Engineer: The target is a secreted protein, possibly just one domain of it: MLRYVLIPFLGLAGPFAAHAADPVIEQATAEPSGDTWRFSVTISHPDTGWEHYADGWRVLDMAGNELGLRVLAHPHVNEQPFTRSLAGVRLPAGTTQVQIQARCNLDGWAATTTVIDLH

The starting nanobody, numbered sequentially, is: QLQLVESGGGLVQPGGSLRLSCEASGFTLSDYDVAWYRQAPGKQRELVAFISVSGIIHYADSVKGRFTISRDNAKNTVYLQMNSLRPEDTAIYYCAKFDEYNGGWDDDYWGKGTPVTVSS

Here is the predicted structure of the unmutated complex.
Amino acid sequence: MLRYVLIPFLGLAGPFAAHAADPVIEQATAEPSGDTWRFSVTISHPDTGWEHYADGWRVLDMAGNELGLRVLAHPHVNEQPFTRSLAGVRLPAGTTQVQIQARCNLDGWAATTTVIDLH
Amino acid sequence: QLQLVESGGGLVQPGGSLRLSCEASGFTLSDYDVAWYRQAPGKQRELVAFISVSGIIHYADSVKGRFTISRDNAKNTVYLQMNSLRPEDTAIYYCAKFDEYNGGWDDDYWGKGTPVTVSS
């Protein structure tokens, strides 16, 4: 009886698979404010307390470089979904898209991002 | 002008103590949740201690029992008492305020940071 050796193969859907506990970006908007941009991001996450909560989100350029970070200072067990903003984000001239990526303290950065078109 | 100013950092030997202060000007700090964060070179900023408007306190496991956060509302100041300091506590320490009652439309605000170095 031949024994099959199953080599685990990461799927070809991309290098980042969604984790079951990743925060979900429900809405993300951007508005210009002078020389900078203000981002408003609504997320949901099954926060249970300080052991497991959404603890931040960030603005990335399309190459994955961090342009801004919004820290979420404490758990929101009963206040889901919730919205926080980040102002003063500088974008390189000619930027037409950015990505938003959320994180939780247990699993790190979410596998997926949400793209915002700036025009 | 709104400001958060950290002070009290410096060089200290292992086992020593420091008290950091975070003084607000231009607004009333007791209206906001406040936290201390730290960042060592090449590392992500991490939570150290949190105090809510209502006085609920949380510490990172790495500092629990050694660090104490407190408010002095008369001085518009939040403190971080750091005892039994270790080399791994070396970082820039930041004070930040958060508006948890405005539905996310107010921005968080951060001080410039105060460096702490623990080495023999």

Analyst: All structures and binding effects here are computed, not measured.

Engineer: The first variant is Gly103→Leu, in the binder's CDR3. The glycine has no steady contact with the target. What happens?

Analyst: Predicted binding is unchanged. Leucine finds no lasting partner either, so the added bulk probably has nothing to act on. The starting design remains the parent.

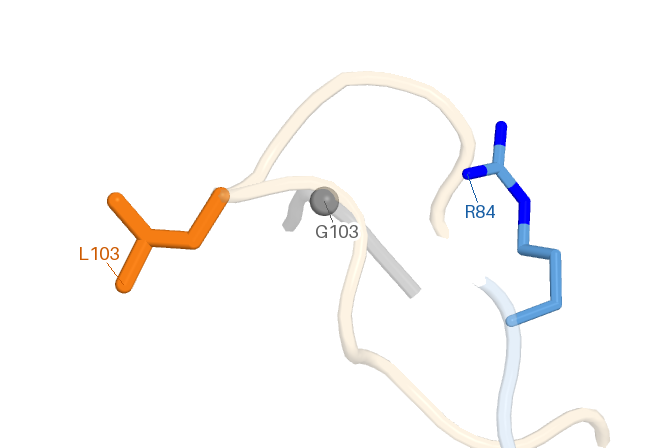
Gly103→Leu is shown with target Arg84, with the old residue in gray, the new one in orange and the target in blue. Throughout, dashed lines are the polar contacts of just the one model drawn; the text goes by what most predictions agree on, which may be fewer bonds.

Engineer: Also in CDR3, Asp107 forms a salt bridge with target Arg38 and a hydrogen bond to target Ser85. What about Asp107→Asn?

Analyst: The predicted effect is neutral, and the parent stays. Asparagine instead rests against target Ala87 and hydrogen-bonds to its backbone. These contacts may offset the lost ones, which suggests the negative charge is replaceable in this setting.

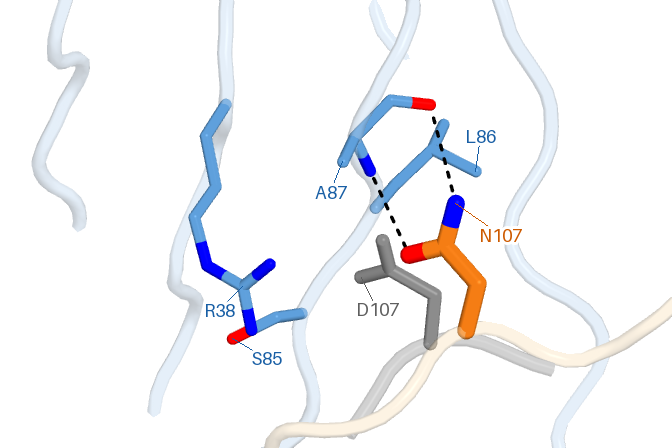
Asp107→Asn is shown with target Arg38, Ser85, Leu86 and Ala87.

Engineer: The binder's Phe50, in CDR2, lies against target Trp50, Ala73 and His74. How does Phe50→Asp fare?

Analyst: That variant is predicted to bind far more weakly and is dropped. It has no reliable pose, so its contacts are unknown. A short, charged side chain is probably a poor substitute for a ring covering a largely nonpolar patch.

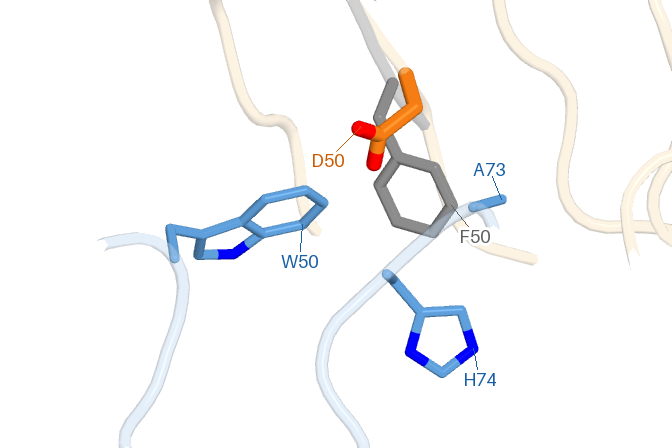
Phe50→Asp is laid onto the parent's pose beside target Trp50, Ala73 and His74.

Engineer: His58, another CDR2 residue, also touches target Trp50. What does His58→Met do?

Analyst: Predicted binding is sharply reduced, so histidine stays. The variant cannot be placed on the target with confidence. One possibility is that a flexible chain cannot reproduce the fit of histidine's compact ring against the tryptophan.

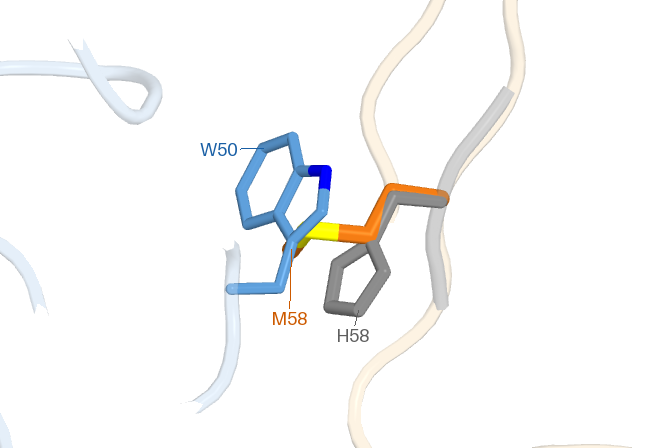
His58→Met is laid onto the parent's pose beside target Trp50.

Engineer: And His58→Leu, at that same contact with target Trp50?

Analyst: It is expected to hurt badly and is not kept. Again the pose is uncertain. Leucine and methionine are both hydrophobic, so a greasy side chain alone seems insufficient here. Histidine's flat shape or its polar nitrogens may matter.

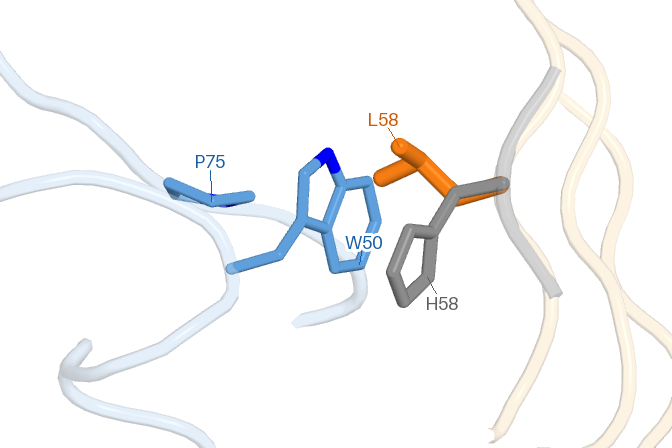
His58→Leu is laid onto the parent's pose beside target Trp50 and Pro75.

Engineer: In CDR1, Asp33 only grazes target His74. What comes of Asp33→Gly?

Analyst: The predicted effect is negative, and aspartate is retained. No dependable pose emerges, and such a faint original contact does not explain the loss. Glycine might loosen the loop, but that is conjecture.

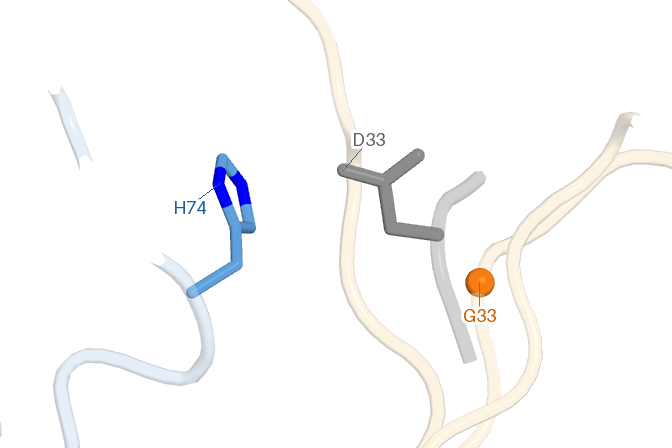
Asp33→Gly is shown with target His74.

Engineer: Back in CDR3, Trp105 sits against target Ser40. How does Trp105→Asn compare?

Analyst: Predicted binding is improved, and this variant becomes the parent. Asparagine itself only brushes target Arg38, but its binder neighbor Asp106 gains a backbone hydrogen bond to target Arg70 and packing against target Arg84. Removing the bulky ring may let the loop settle more closely. The gain comes even though binder Glu100 now lies near the like charge of target Glu79.

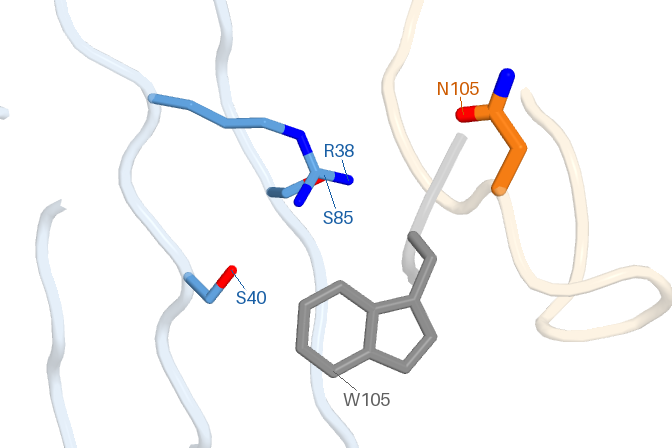
Trp105→Asn is shown with target Arg38, Ser40 and Ser85.

Engineer: On that parent, what does Phe50→Met do where the binder's ring meets target Trp50, Ala73 and His74?

Analyst: The variant is predicted to bind more weakly, so phenylalanine stays. Methionine reaches only the tryptophan. Elsewhere, binder Asp107 loses a backbone hydrogen bond to target Ser85, while binder Glu100 is no longer close to target Glu79. Taken with the aspartate result, this suggests that the patch needs a broad nonpolar face spanning all three residues.

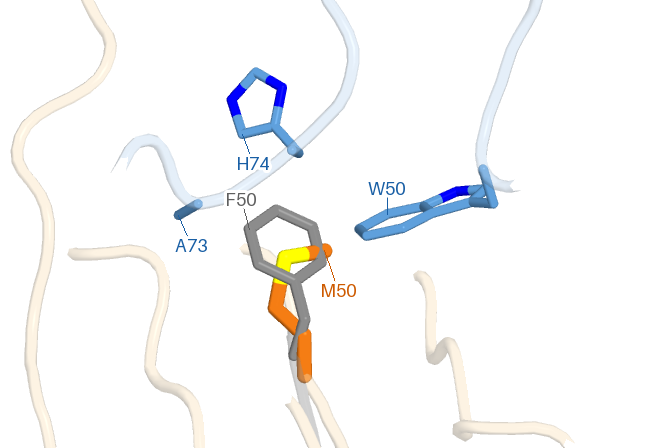
Phe50→Met is shown with target Trp50, Ala73 and His74.

Engineer: His58→Trp changes the binder ring that rests on target Trp50. What is the outcome?

Analyst: The predicted effect is strongly negative, and the mutation is set aside. There is no trustworthy pose to inspect. Aromatic character alone apparently does not replace histidine, and the larger double ring may not fit.

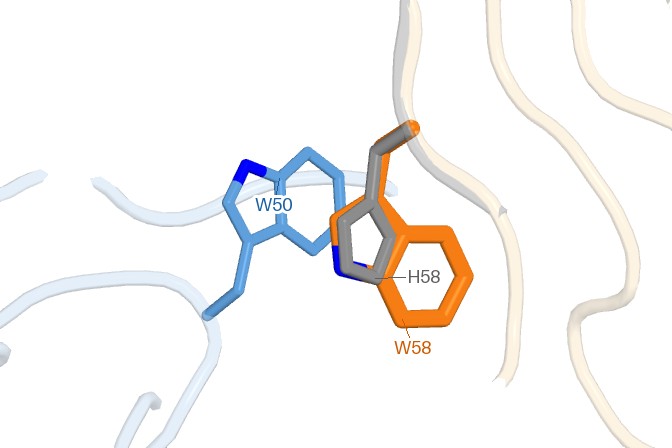
His58→Trp is laid onto the parent's pose beside target Trp50.

Engineer: Binder Asp107 now has its salt bridge to target Arg38, plus backbone and side-chain hydrogen bonds to target Ser85. What about Asp107→Leu?

Analyst: Predicted binding is reduced, so the parent stands. Leucine lies against target Arg38, Ser85 and Ala87 but makes none of those polar bonds. Since the similarly sized asparagine is tolerated in the starting design, the loss of hydrogen bonding is a likelier cause than the loss of charge alone.

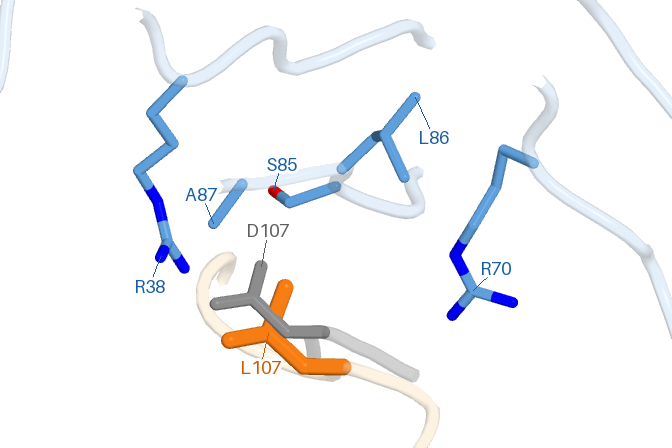
Asp107→Leu is shown with target Arg38, Arg70, Ser85, Leu86 and Ala87.

Engineer: Next door in CDR3, Asp106 has a backbone hydrogen bond to target Arg70 and leans on target Arg84. How does Asp106→Thr fare?

Analyst: This one is predicted to bind more tightly and takes over as the parent. Threonine keeps both contacts and adds hydrogen bonds with target Ser85, involving both backbone and side chain. Binder Glu100 also ceases to sit near target Glu79. Threonine's hydroxyl can donate a hydrogen bond as well as accept one, unlike a charged aspartate, which probably suits this target strand. Reduced repulsion may contribute too.

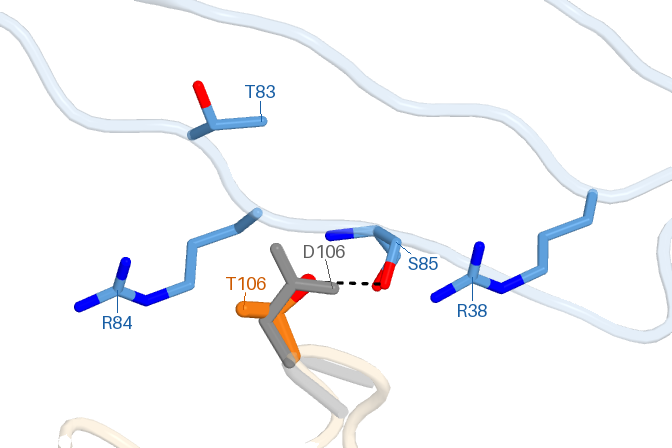
Asp106→Thr is shown with target Arg38, Thr83, Arg84 and Ser85.

Engineer: What happens with His58→Asp, at the CDR2 contact with target Trp50?

Analyst: Predicted binding is greatly reduced, and histidine is kept. The variant's placement is unresolved. A small carboxylate probably offers the tryptophan little packing surface, so polarity alone seems no more sufficient than hydrophobicity.

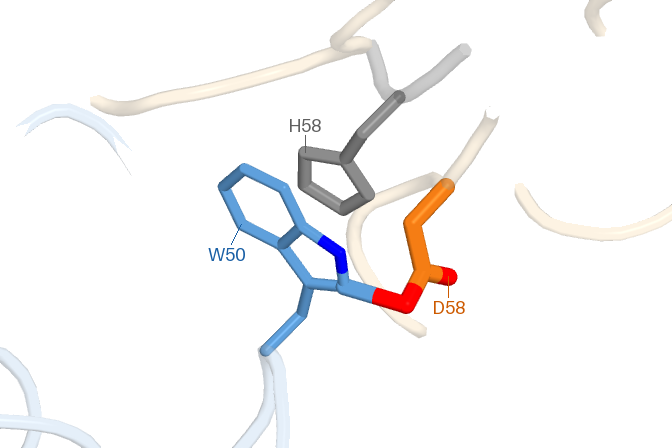
His58→Asp is shown with target Trp50.

Engineer: Asp108 in CDR3 lies against target Arg70 and forms a salt bridge with it. What does Asp108→Gln do?

Analyst: The predicted effect is positive, and the mutation joins Asn105 and Thr106 in the parent. Glutamine gives up the salt bridge but still touches target Arg70, adds packing on Leu86, and hydrogen-bonds to the backbone of Leu69 and Val71. Its longer side chain ends in an amide with both a donor and an acceptor. Matching those to the target strand's backbone appears to be worth more than the charge pair.

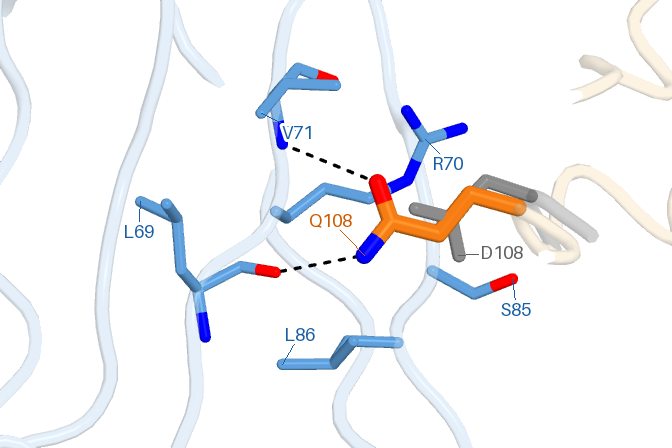
Asp108→Gln is shown with target Leu69, Arg70, Val71, Ser85 and Leu86.

Engineer: Gln108→Ile replaces that glutamine, with its bonds to the target backbone and its packing on target Arg70 and Leu86. What follows?

Analyst: The variant is predicted to bind much more weakly, so glutamine stays. Isoleucine touches target Arg70 and Val71, but its side chain cannot hydrogen-bond. Two nearby backbone bonds also disappear, from binder Thr106 to target Arg70 and from binder Asp107 to target Ser85. A polar anchor at 108 may help hold this whole stretch of CDR3 in place.

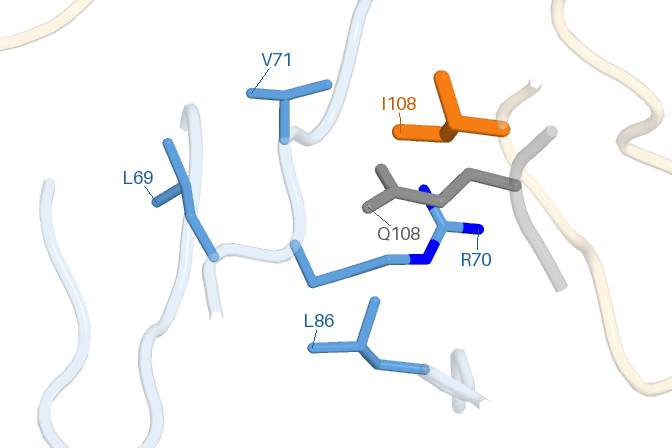
Gln108→Ile is shown with target Leu69, Arg70, Val71 and Leu86.

Engineer: How about Asp107→Ile, where the binder's aspartate bonds to target Arg38 and Ser85?

Analyst: That mutation is expected to hurt a great deal and is not carried forward. Isoleucine loses those bonds and makes only glancing contact with target Arg70. Like leucine, it lacks polar side-chain atoms, and its branch next to the backbone may be an added difficulty, though the two variants have different parents.

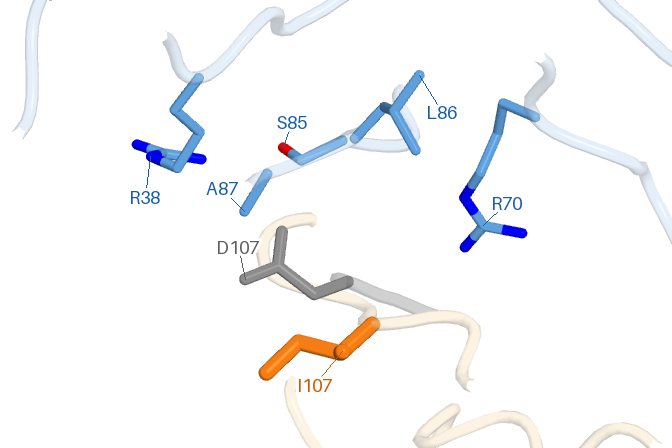
Asp107→Ile is shown with target Arg38, Arg70, Ser85, Leu86 and Ala87.

Engineer: And Asp107→Lys, starting from the same contacts with target Arg38 and Ser85?

Analyst: The predicted effect is large and negative, leaving the parent as it is. The binder shifts on the target, and lysine finds no stable partner. Binder Thr106 loses its backbone bond to target Arg70, while binder Gln108 loses its bond to target Leu69 and its packing on Arg70. A long, positive side chain is plausibly repelled by target Arg38, disturbing its neighbors as well.

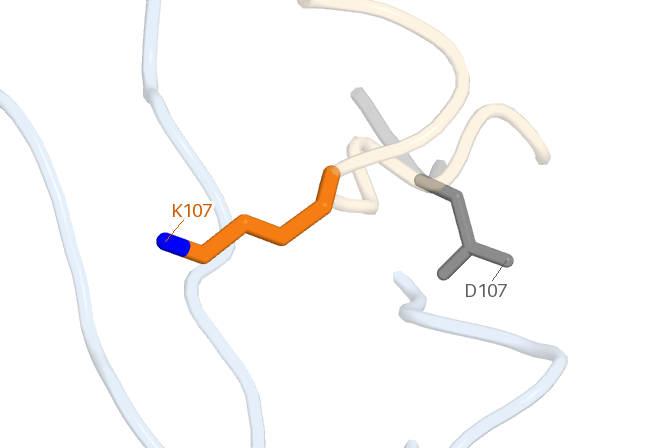
Asp107→Lys is shown with the parent laid onto the variant's pose, with no target residue near enough to draw.

Engineer: Binder His58 still rests on target Trp50. What does His58→Met do in the current parent?

Analyst: Predicted binding is again much reduced, and the mutation is dropped. As before, no pose is reliable. The changes in CDR3 apparently do not compensate for losing this histidine.

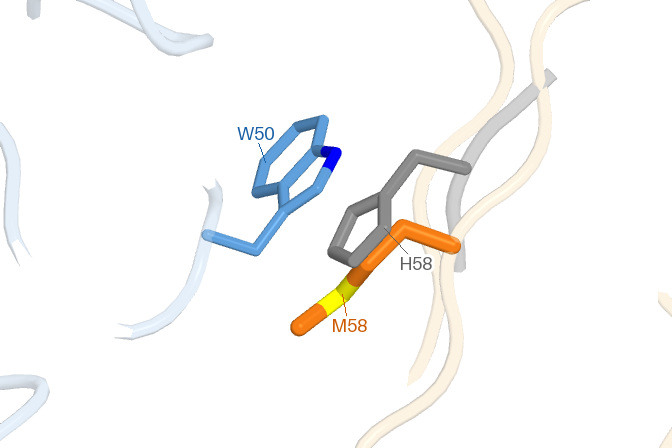
His58→Met is shown with target Trp50.

Engineer: Which design ranks highest overall?

Analyst: The one carrying Trp105→Asn, Asp106→Thr and Asp108→Gln. It is predicted to bind far more tightly than the starting design, and its interface is modelled with confidence. Its sequence is: QLQLVESGGGLVQPGGSLRLSCEASGFTLSDYDVAWYRQAPGKQRELVAFISVSGIIHYADSVKGRFTISRDNAKNTVYLQMNSLRPEDTAIYYCAKFDEYNGGNTDQYWGKGTPVTVSS

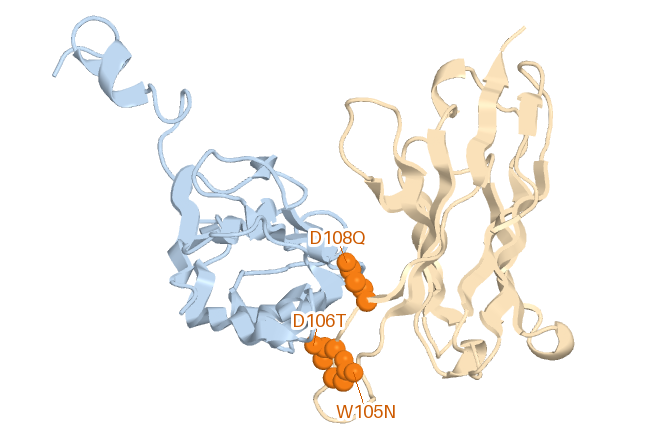
The whole final complex is shown with the target in pale blue, the binder in pale orange and the side chains that differ from the start as orange spheres.

Engineer: So what does this target want from a binder?

Analyst: The predictions favor two kinds of contact. One is close packing over target Trp50, Val71, Ala73 and His74. On the binder, that means a broad aromatic face at Phe50 and a compact ring at His58, where methionine, leucine, tryptophan and aspartate are all expected to hurt badly. Binder Tyr37, Leu47, Phe98 and Trp110 also cover this surface, although no variant tests them.

The other is hydrogen bonding from CDR3 to the target's strands. The predictions favor threonine's hydroxyl at binder position 106 for target Ser85, a short polar residue such as aspartate at 107 near target Arg38, and glutamine's amide at 108 for the backbone of target Leu69 and Val71. Asparagine is preferred over bulky tryptophan at 105. Binder Glu100 pairs with target Arg84, and binder Gln44 with target Arg103, but their contributions are untested.

The predictions argue against replacing the binder's rings at 50 and 58, and against glycine at 33, hydrophobic side chains at 107 or 108, and a positive charge at 107. Although the site is rich in arginine, an acidic partner is not always favored: at 106 and 108, neutral side chains that hydrogen-bond to the target's backbone are predicted to bind better than aspartate.